Biochemist: The target is an anti-sigma factor antagonist from the Bacteroidota/Chlorobiota group: MQFSEERTGKFYVLNVSGRLDASTSSSFEEKLTSIIDSGEKNILINFKELDYISSMGLRVLLQAAKKVKVSQGSISLCEMKDNILEVFDIAGFTQVFQIYKTYNDAVA

The starting binder is an antibody Fv, numbered sequentially along each chain: VH: QVQLVQSGAEVKKPGASVKVSCKASGYTFDDYAMHWVRQAPGQGLEWMGEILLVFGNTNYNEKFKSRVTMTRDTSTSTVYMELSSLRSEDTAVYYCARYDSDNRDILWGQGTTVTVSS VL: DIQMTQSPSSLSASVGDRVTITCRASQGSDSTVAWYQQKPGKAPKLLIYSTSSRPTGVPSRFSGSGSGTDFTFTISSLQPEDIATYYCQQYRRLKKTFGQGTKLEIK

Backbone model:
């Protein structure tokens, strides 16, 4: 699991690649918690290179969304492959996150 | 293993409200949506809406949005569907349903029959 | 709102026949569908999700295909226990809509 970070417009952008499963969820949680604790309130997660997300990975996202909402922030998502988006549809999480089809839609 | 158990059958008069409960056990998956689906006698399935158990967010079918309210009690892993201003065409079996990620399947409650008659 | 038009509304076939049911979404080029089997007095059972995938334990005679707005459900060799009503459902994002159903009977 690889991360890269950048700032674009109002967003602190986290780019994620690989698989988000039980073995990688703790490093993802650490990264998100660090960003939120540093005071970032408008977080955009770019899933363009994410190939898989498990129920544990979804749990990390939900916990982060709760945490950032306490400080009046939000987590947005973009660039999800169809197989990733389907997990969010099935789980009912498309109403929890602002989801942009493309990175450019999010940052425009 | 998650099981969904619904409240018992209801008989109501037109204009009344009904509140159906759906209790989940085996709460091992975070905030998966609980869906409500109804089926009138001899008719097809009709999706009414969904609620996230932990977050409480709701998403209603526009047909029902003015009359339906979905709530939850996180301490008992129970969701509720209340339908107000009942009419005879609201006579149906009401199901709760949710995603089961372990089996890539949909888990359904046993159904609750609501009869609306004058 | 997305409408799901399912066809035919009923059909009658013999054991061993290939059965085909179609479902059309009124819009949505990124639609994905599920197919359910429902026997009288019972809750629906999921047979196909994600347009073409089978849950564990669903017999291989059940299959799904399609893209865009047009979707097909097939029973390759009809068995006596397949008497039921079949429903398609679109569930992408916030729009979750069932088709009207297809009642399948054995001749």
């Amino acid at each position: 699991m690889q991360f890269s970070e950048e700032r674009t417009g109002k967003f602190y952008v986290l780019n994620v690649s690989g698989r988000l499963d039980a073995s990688t969820s703790s490093s993802f949680e650490e990264k998100l918690t660090s960003i939120i604790d540093s005071g970032e309130k408008n977080i955009l997660i770019n899933f363009k290179e994410l190939d898989y997300i498990s129920s544990m990975g979804l749990r990390v996202l939900l916990q982060a969304a709760k945490k950032v909402k306490v400080s009046q922030g939000s987590i947005s998502l973009c660039e999800m492959k169809d197989n990733i988006l389907e997990v969010f549809d099935i789980a009912g999480f498309t109403q929890v996150f602002q989801i942009y089809k493309t990175y450019n839609d999010a940052v425009a | 293993q998650v099981q969904l158990v619904q409240s018992g059958a209801e008989v109501k008069k037109p204009g009344a409200s009904v509140k159906v409960s759906c209790k989940a056990s085996g709460y091992t998956f975070d905030d998966y949506a609980m869906h409500w689906v109804r089926q009138a006698p001899g008719q097809g399935l009709e999706w009414m809406g969904e609620i996230l158990l932990v977050f409480g967010n709701t998403n209603y079918n526009e047909k029902f949005k003015s009359r339906v309210t979905m709530t939850r009690d996180t301490s008992t892993s129970t969701v509720y569907m209340e339908l107000s201003s009942l009419r005879s065409e609201d006579t149906a079996v009401y199901y709760c349903a949710r995603y089961d990620s372990d089996n890539r399947d949909i888990l359904w409650g046993q159904g609750t029959t609501v009869t609306v008659s004058s | 709102d997305i409408q799901m038009t399912q066809s035919p509304s009923s059909l009658s076939a013999s054991v061993g026949d290939r059965v085909t049911i179609t479902c059309r979404a009124s819009q949505g080029s990124d639609s994905t569908v599920a197919w359910y089997q429902q026997k009288p007095g019972k809750a629906p059972k999921l047979l196909i999700y994600s347009t073409s995938s089978r849950p564990t334990g669903v017999p291989s005679r059940f299959s799904g295909s399609g893209s865009g707005t047009d979707f097909t459900f097939t029973i390759s060799s009809l068995q006596p226990e397949d008497i039921a009503t079949y429903y398609c459902q679109q569930y992408r994002r916030l729009k979750k809509t069932f088709g009207q159903g297809t009642k399948l009977e054995i001749k």

Where does it sit?

Structural biologist: On a mostly helical surface. Heavy-chain loops cover the target's hydrophobic L62, I90, A91, F93 and V96, while light-chain loops meet its acidic E86 and D89. Every structure and binding outcome here is computed, not measured.

Biochemist: What is heavy-chain E50→T/N57→R with light-chain R92→N/L94→F likely to do to binding?

Structural biologist: Likely diminish it. Originally, heavy-chain N57 and light-chain L94 touch target Q95, heavy-chain E50 grazes it, and light-chain R92 forms a salt bridge with target D89. The variant has no reliable pose, so the cause is unclear.

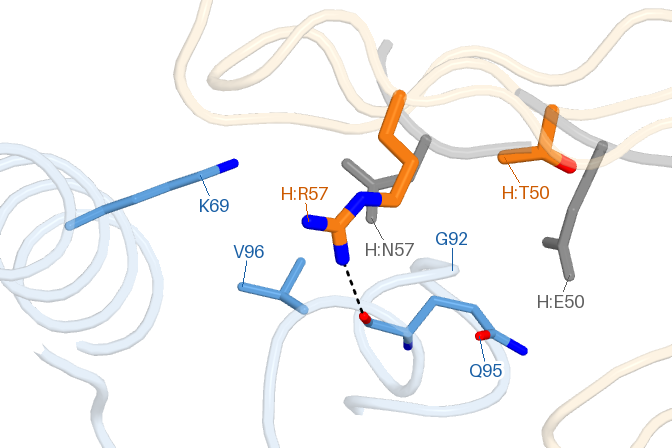
Heavy-chain N57→R/E50→T near target K69, G92, Q95 and V96, with old side chains gray, new ones orange and target residues blue. Dashes in these pictures mark polar contacts in a single prediction; only those that persist from model to model count as bonds in the text.

Biochemist: Is heavy-chain Y32→H going to bind worse?

Structural biologist: No, about equally, by prediction. Histidine keeps the tyrosine's contacts with target A91 and F93, suggesting either ring serves. Heavy-chain D102 gains hydrogen bonding to target S55, without evident benefit. The starting design remains the current lead.

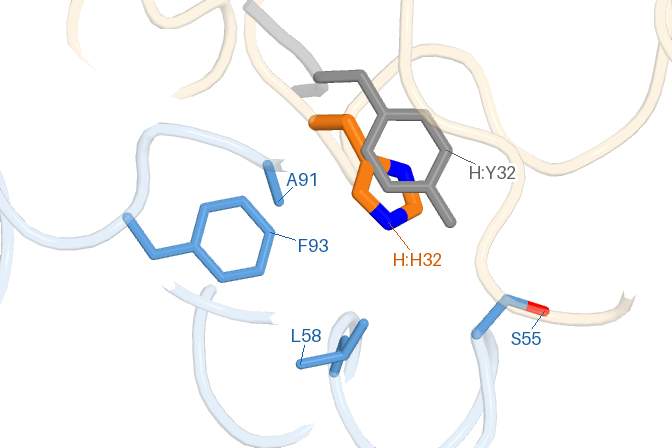
Heavy-chain Y32→H near target S55, L58, A91 and F93.

Biochemist: Is heavy-chain Y99→W harmful or helpful?

Structural biologist: Neither; it is modelled as roughly neutral. Both aromatics lie against target I90, and light-chain L94 loses contact with target Q95. The larger ring seems to add nothing, so tyrosine stays.

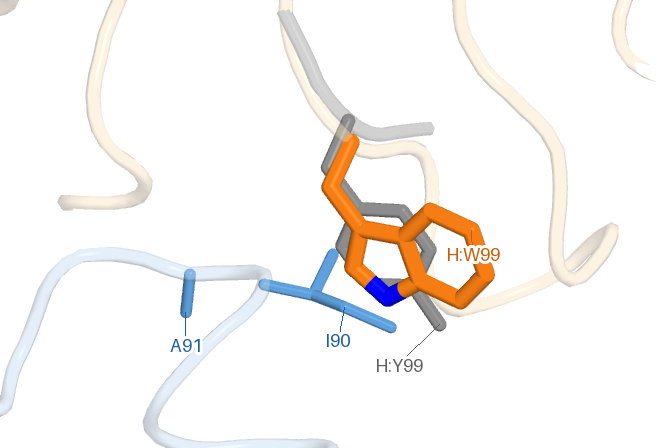
Heavy-chain Y99→W near target I90 and A91.

Biochemist: After heavy-chain D30→T/F55→L with light-chain T32→S/R92→G, how well does it bind?

Structural biologist: Probably less well. The substitutions shrink heavy-chain F55, which rests on target L62, K66 and V96, and remove the salt bridge from light-chain R92. The other positions contribute little contact. Without a dependable pose, I cannot apportion blame.

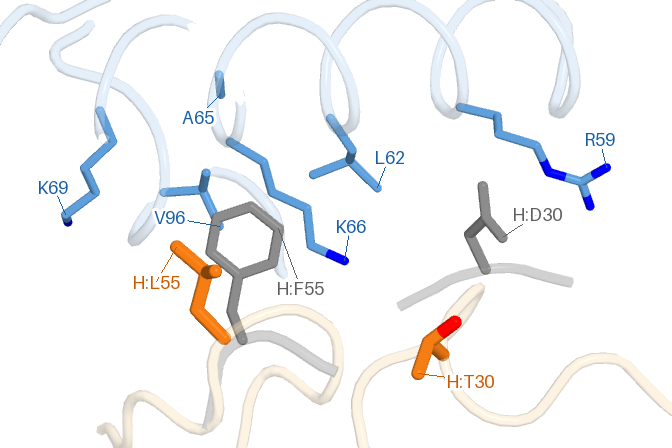
Heavy-chain F55→L/D30→T, overlaid on the earlier pose, near target R59, L62, K66 and V96.

Biochemist: Can heavy-chain D30→W/L52→F/N57→Y/Y99→H out-bind the current lead?

Structural biologist: No, it is predicted to fall far short. Rings replace heavy-chain L52 and N57, which sit against target Q95, and the partner of target I90 shrinks. Crowding is plausible, but no trustworthy pose emerges to confirm it.

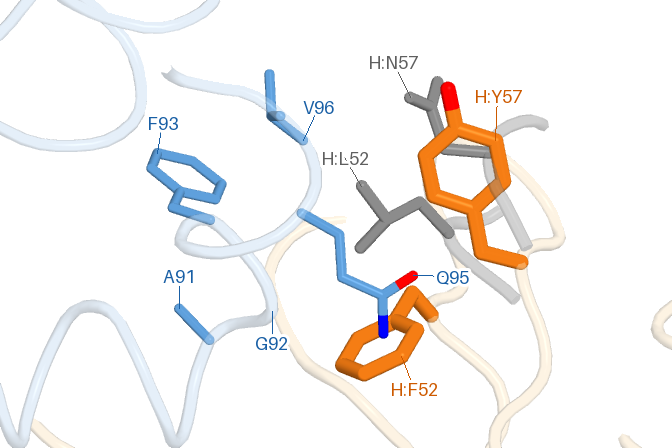
Heavy-chain L52→F/N57→Y near target G92, F93, Q95 and V96.

Biochemist: What is heavy-chain S101→V likely to do?

Structural biologist: Likely enhance binding greatly. This CDR-H3 serine has no steady contact, whereas valine nestles against target S54, S55, L58 and V87. Its branched, nonpolar side chain presumably buries hydrophobic surface that serine leaves unused. Heavy-chain D31 also gains a salt bridge to target R59. This becomes the current lead.

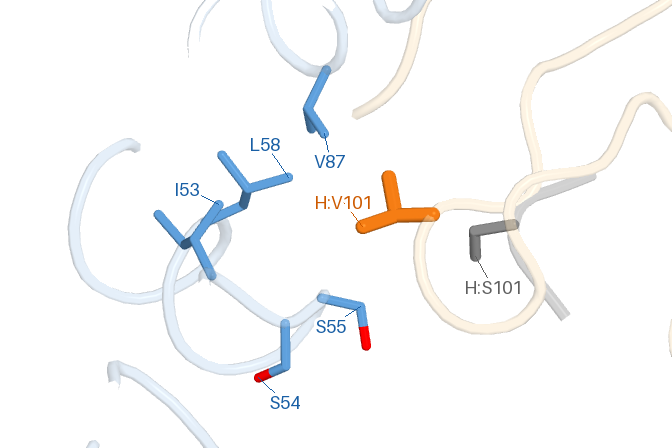
Heavy-chain S101→V near target S54, S55, L58 and V87.

Biochemist: Is heavy-chain F29→D with light-chain Y49→K/S50→K/R93→Q going to bind worse?

Structural biologist: No, about equally in the model. The lysines form salt bridges, K49 with target E86 and K50 with target D82. However, the hydrogen bonds from light-chain S50 and R93 disappear, as does the heavy-chain D31 salt bridge. Gains and losses may cancel, and the lead stands.

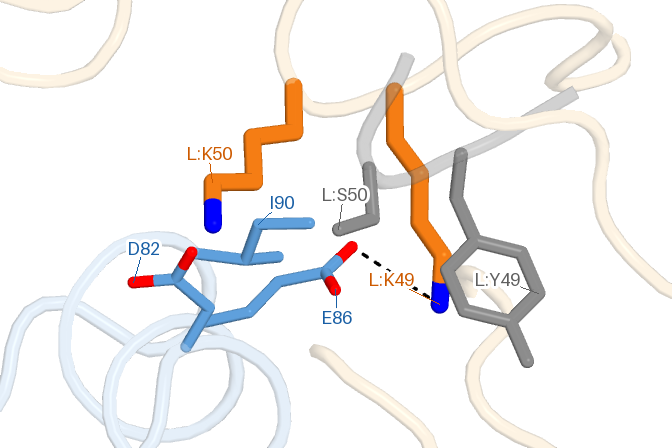
Light-chain S50→K/Y49→K near target D82, E86 and I90.

Biochemist: Is heavy-chain V54→L/F55→L with light-chain T32→R/T51→A harmful or helpful?

Structural biologist: Helpful, by prediction, and this step is carried forward. Heavy-chain L54 reaches target L62 and Q63 as well as the K66 that valine touches, while L55 keeps phenylalanine's contacts with target K66 and V96. Light-chain R32 bridges to target D82 and D89, where threonine has no steady contact; A51 touches nothing. Longer reach and complementary charge could both contribute.

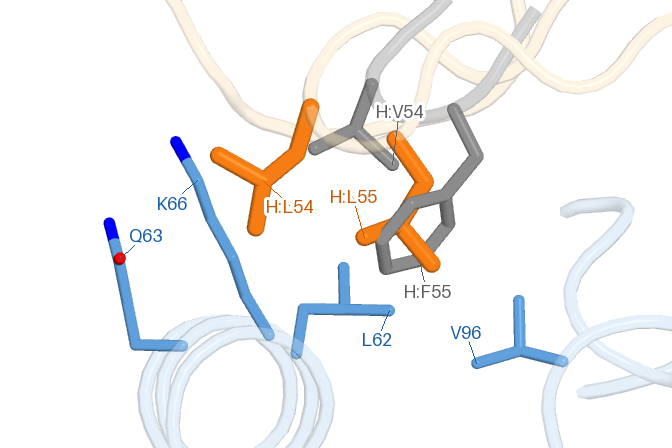
Heavy-chain F55→L/V54→L near target L62, Q63, K66 and V96.

Biochemist: After heavy-chain D102→V with light-chain R32→S, how well does it bind?

Structural biologist: Probably far less well. Valine cannot reproduce the aspartate's hydrogen bonds to the side chain and backbone of target S55. Serine trades the arginine's salt bridges for a hydrogen bond to target D89, and light-chain R93 loses its bridge there too. Either substitution could be responsible.

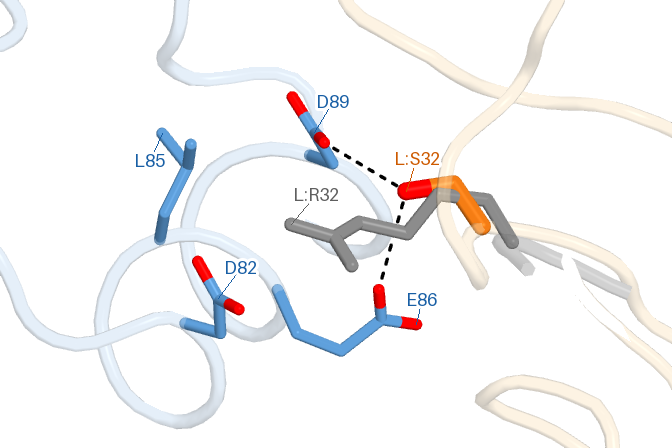
Light-chain R32→S near target D82, L85, E86 and D89.

Biochemist: Can heavy-chain L53→P/I106→V out-bind the current lead?

Structural biologist: Yes, it is expected to, and it takes over. Neither position steadily touches the target, before or after. Heavy-chain L52 regains target V96 while other contacts lapse, so contacts don't explain the gain. An effect on loop shape is possible.

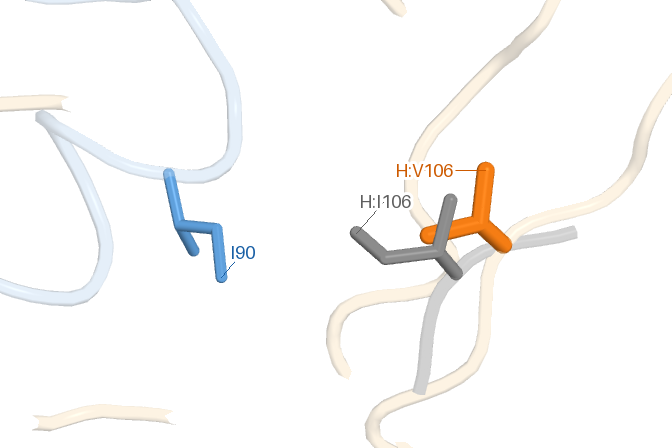
Heavy-chain I106→V near target I90.

Biochemist: What is heavy-chain L54→G with light-chain R32→S/R93→G/K95→R likely to do?

Structural biologist: Likely diminish binding. Heavy-chain G54 gives up leucine's packing, offering only a backbone hydrogen bond to target K66. Light-chain S32 loses the acidic patch, and G93 keeps its backbone bond to target D89 but no salt bridge. Light-chain position 95 stays out of contact. The stripped side chains probably account for the decline together.

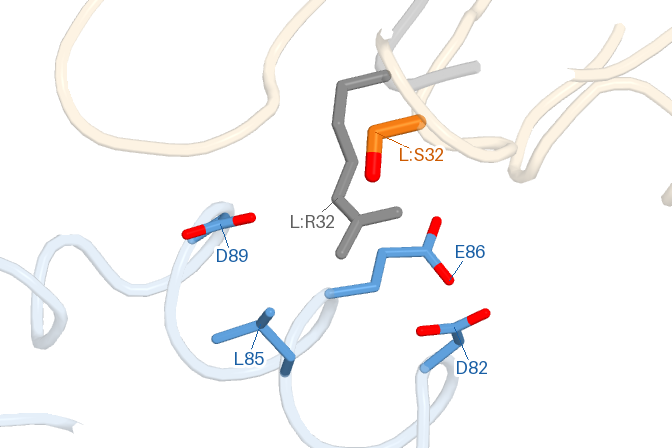
Light-chain R32→S near target D82, L85, E86 and D89.

Biochemist: Is heavy-chain Y99→S with light-chain R93→G going to bind worse?

Structural biologist: Yes, far worse by prediction, with no reliable pose. Gone are the ring against target I90 and an arginine touching target L85, D89 and T94. Since tryptophan is tolerated at heavy-chain 99, and glutamine at light-chain 93, I suspect the missing ring, though this step cannot separate them.

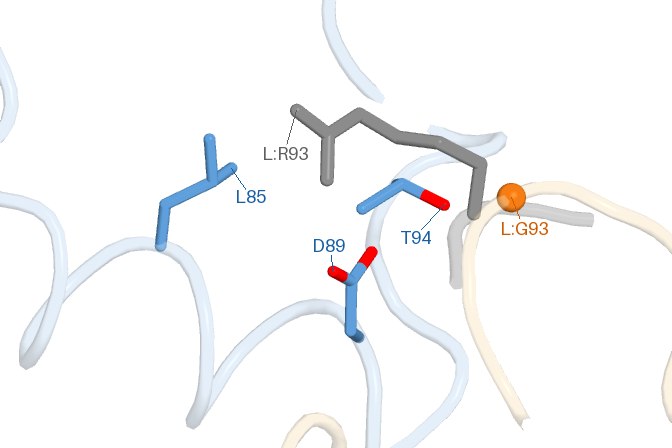
Light-chain R93→G, overlaid on the earlier pose, near target L85, D89 and T94.

Biochemist: Is heavy-chain D30→T/L52→V with light-chain D30→S/R92→K harmful or helpful?

Structural biologist: Helpful in the model, making it the current lead. Contacts hardly change: heavy-chain V52 keeps target F93, Q95 and V96, and light-chain K92 grazes target D89 as arginine does. Heavy-chain V101 regains target S55. Removing aspartates might ease repulsion from the target's acidic patch, but neither makes firm contact, so that is speculation.

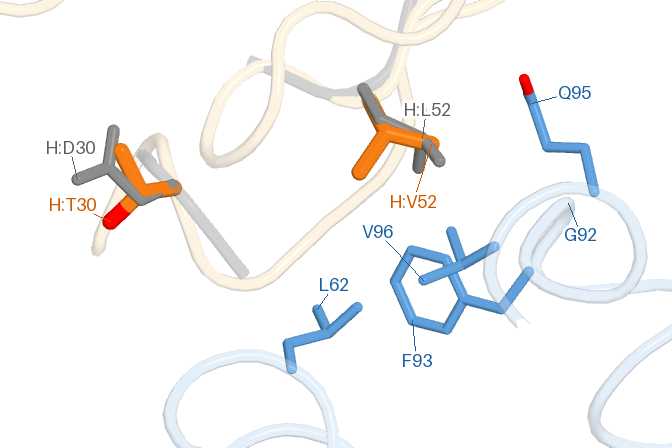
Heavy-chain L52→V/D30→T near target L62, F93, Q95 and V96.

Biochemist: After heavy-chain V52→I/N57→E, how well does it bind?

Structural biologist: Probably about as well as before. Glutamate forms a salt bridge with target K69 that asparagine cannot, but isoleucine loses target V96, and heavy-chain T58 loses its backbone hydrogen bond to target Q95. It looks like an even trade, and is not kept.

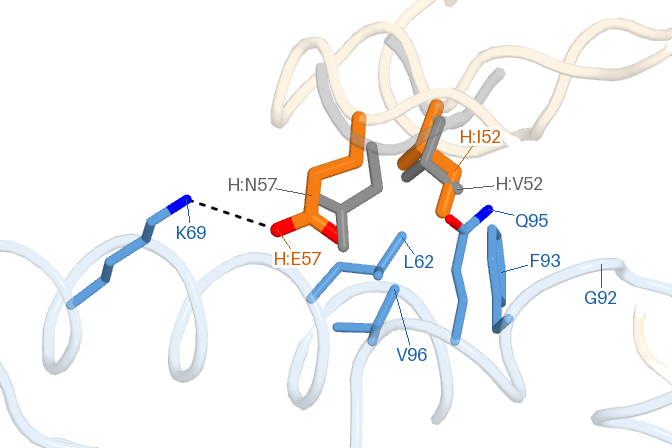
Heavy-chain V52→I/N57→E near target K69, F93, Q95 and V96.

Biochemist: Can light-chain R32→T out-bind the current lead?

Structural biologist: No, the prediction is a tie, so arginine stays. Threonine touches target E86 but forfeits the salt bridges to D82 and D89, while heavy-chain A33 and E50 pick up target G92. Those bridges appear dispensable here, which cautions against crediting arginine alone for the earlier gain.

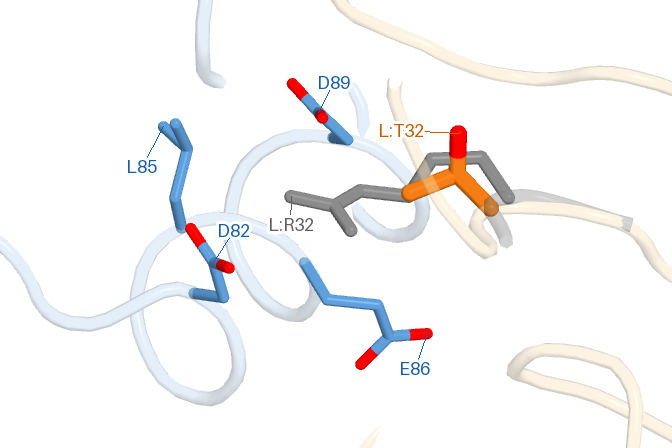
Light-chain R32→T near target D82, L85, E86 and D89.

Biochemist: What is heavy-chain Y32→Q/L54→E with light-chain R32→S/K92→R likely to do?

Structural biologist: Likely diminish binding. Heavy-chain E54 gains a hydrogen bond to target Q63 and a salt bridge to K66, and Q32 touches target A91. Yet light-chain S32 and R92 only graze the acidic patch, and heavy-chain V52 loses target F93. Placing a charge against target L62 may be costly, though light-chain S32 recurs in weaker variants too.

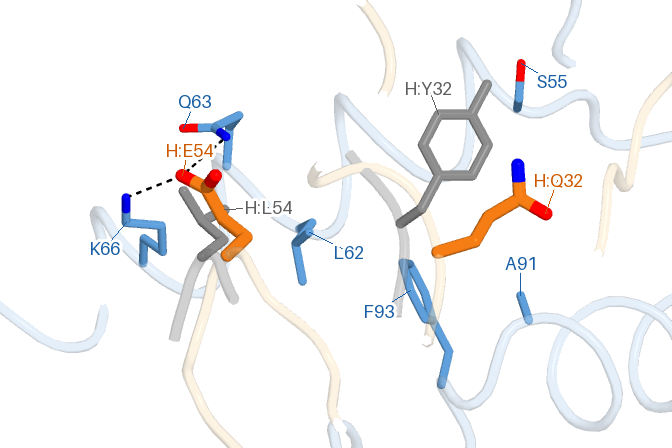
Heavy-chain L54→E/Y32→Q near target L62, Q63, K66 and A91.

Biochemist: Is heavy-chain N57→L/T58→A with light-chain S50→F/L94→F going to bind worse?

Structural biologist: No, about equally, by prediction. Heavy-chain L57 lies against target Q95 and V96, light-chain F50 against target D82, N83 and E86, and F94 adds target T94. But hydrogen bonds from heavy-chain T58 and light-chain S50 vanish, perhaps offsetting the extra packing. The lead is unchanged.

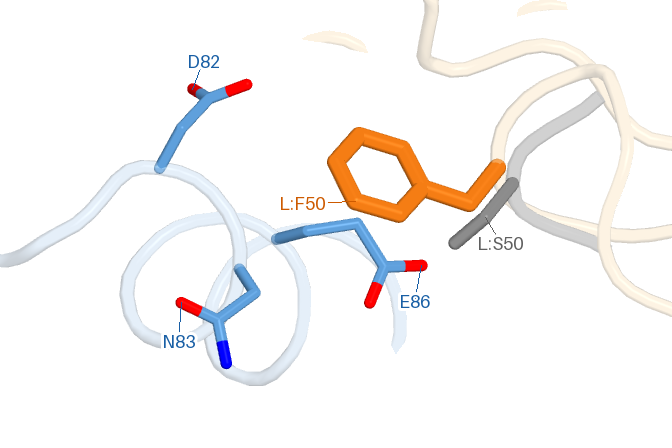
Light-chain S50→F near target D82, N83 and E86.

Biochemist: Which design comes out best overall?

Structural biologist: The one carrying heavy-chain D30→T/L52→V/L53→P/V54→L/F55→L/S101→V/I106→V and light-chain D30→S/T32→R/T51→A/R92→K. It has a confidently modelled interface and is predicted to bind far better than the start: VH: QVQLVQSGAEVKKPGASVKVSCKASGYTFTDYAMHWVRQAPGQGLEWMGEIVPLLGNTNYNEKFKSRVTMTRDTSTSTVYMELSSLRSEDTAVYYCARYDVDNRDVLWGQGTTVTVSS VL: DIQMTQSPSSLSASVGDRVTITCRASQGSSSRVAWYQQKPGKAPKLLIYSASSRPTGVPSRFSGSGSGTDFTFTISSLQPEDIATYYCQQYKRLKKTFGQGTKLEIK

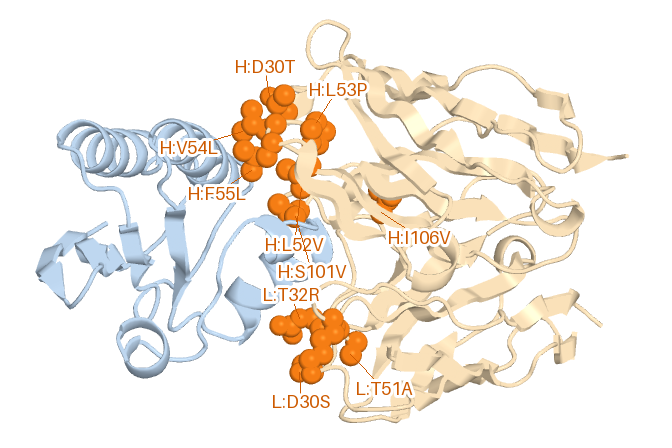
The final complex, with the target pale blue, the binder pale orange and side chains that differ from the start as orange spheres.

Biochemist: So what does this target want from a binder?

Structural biologist: The predictions favor nonpolar side chains on its hydrophobic surface. The clearest case is valine at heavy-chain 101, against target L58 and V87. Aliphatic residues at heavy-chain 52, 54 and 55 cover target L62, K66, F93 and V96, and a large aromatic at heavy-chain 99 suits target I90.

Around that core, they favor polar partners: heavy-chain D102 for target S55 and D31 for target R59. Heavy-chain R104 and light-chain S50 and Y91 engage target E86, while light-chain R32 and R93 meet target D89, although threonine at 32 does about as well.

They argue against combinations that cut interface side chains down to glycine or serine, remove the hydrogen bonding of heavy-chain D102, or put rings at both heavy-chain 52 and 57, though none of these is isolated. Extra salt bridges or bulk at the rim bring no predicted gain when existing hydrogen bonds are lost in exchange.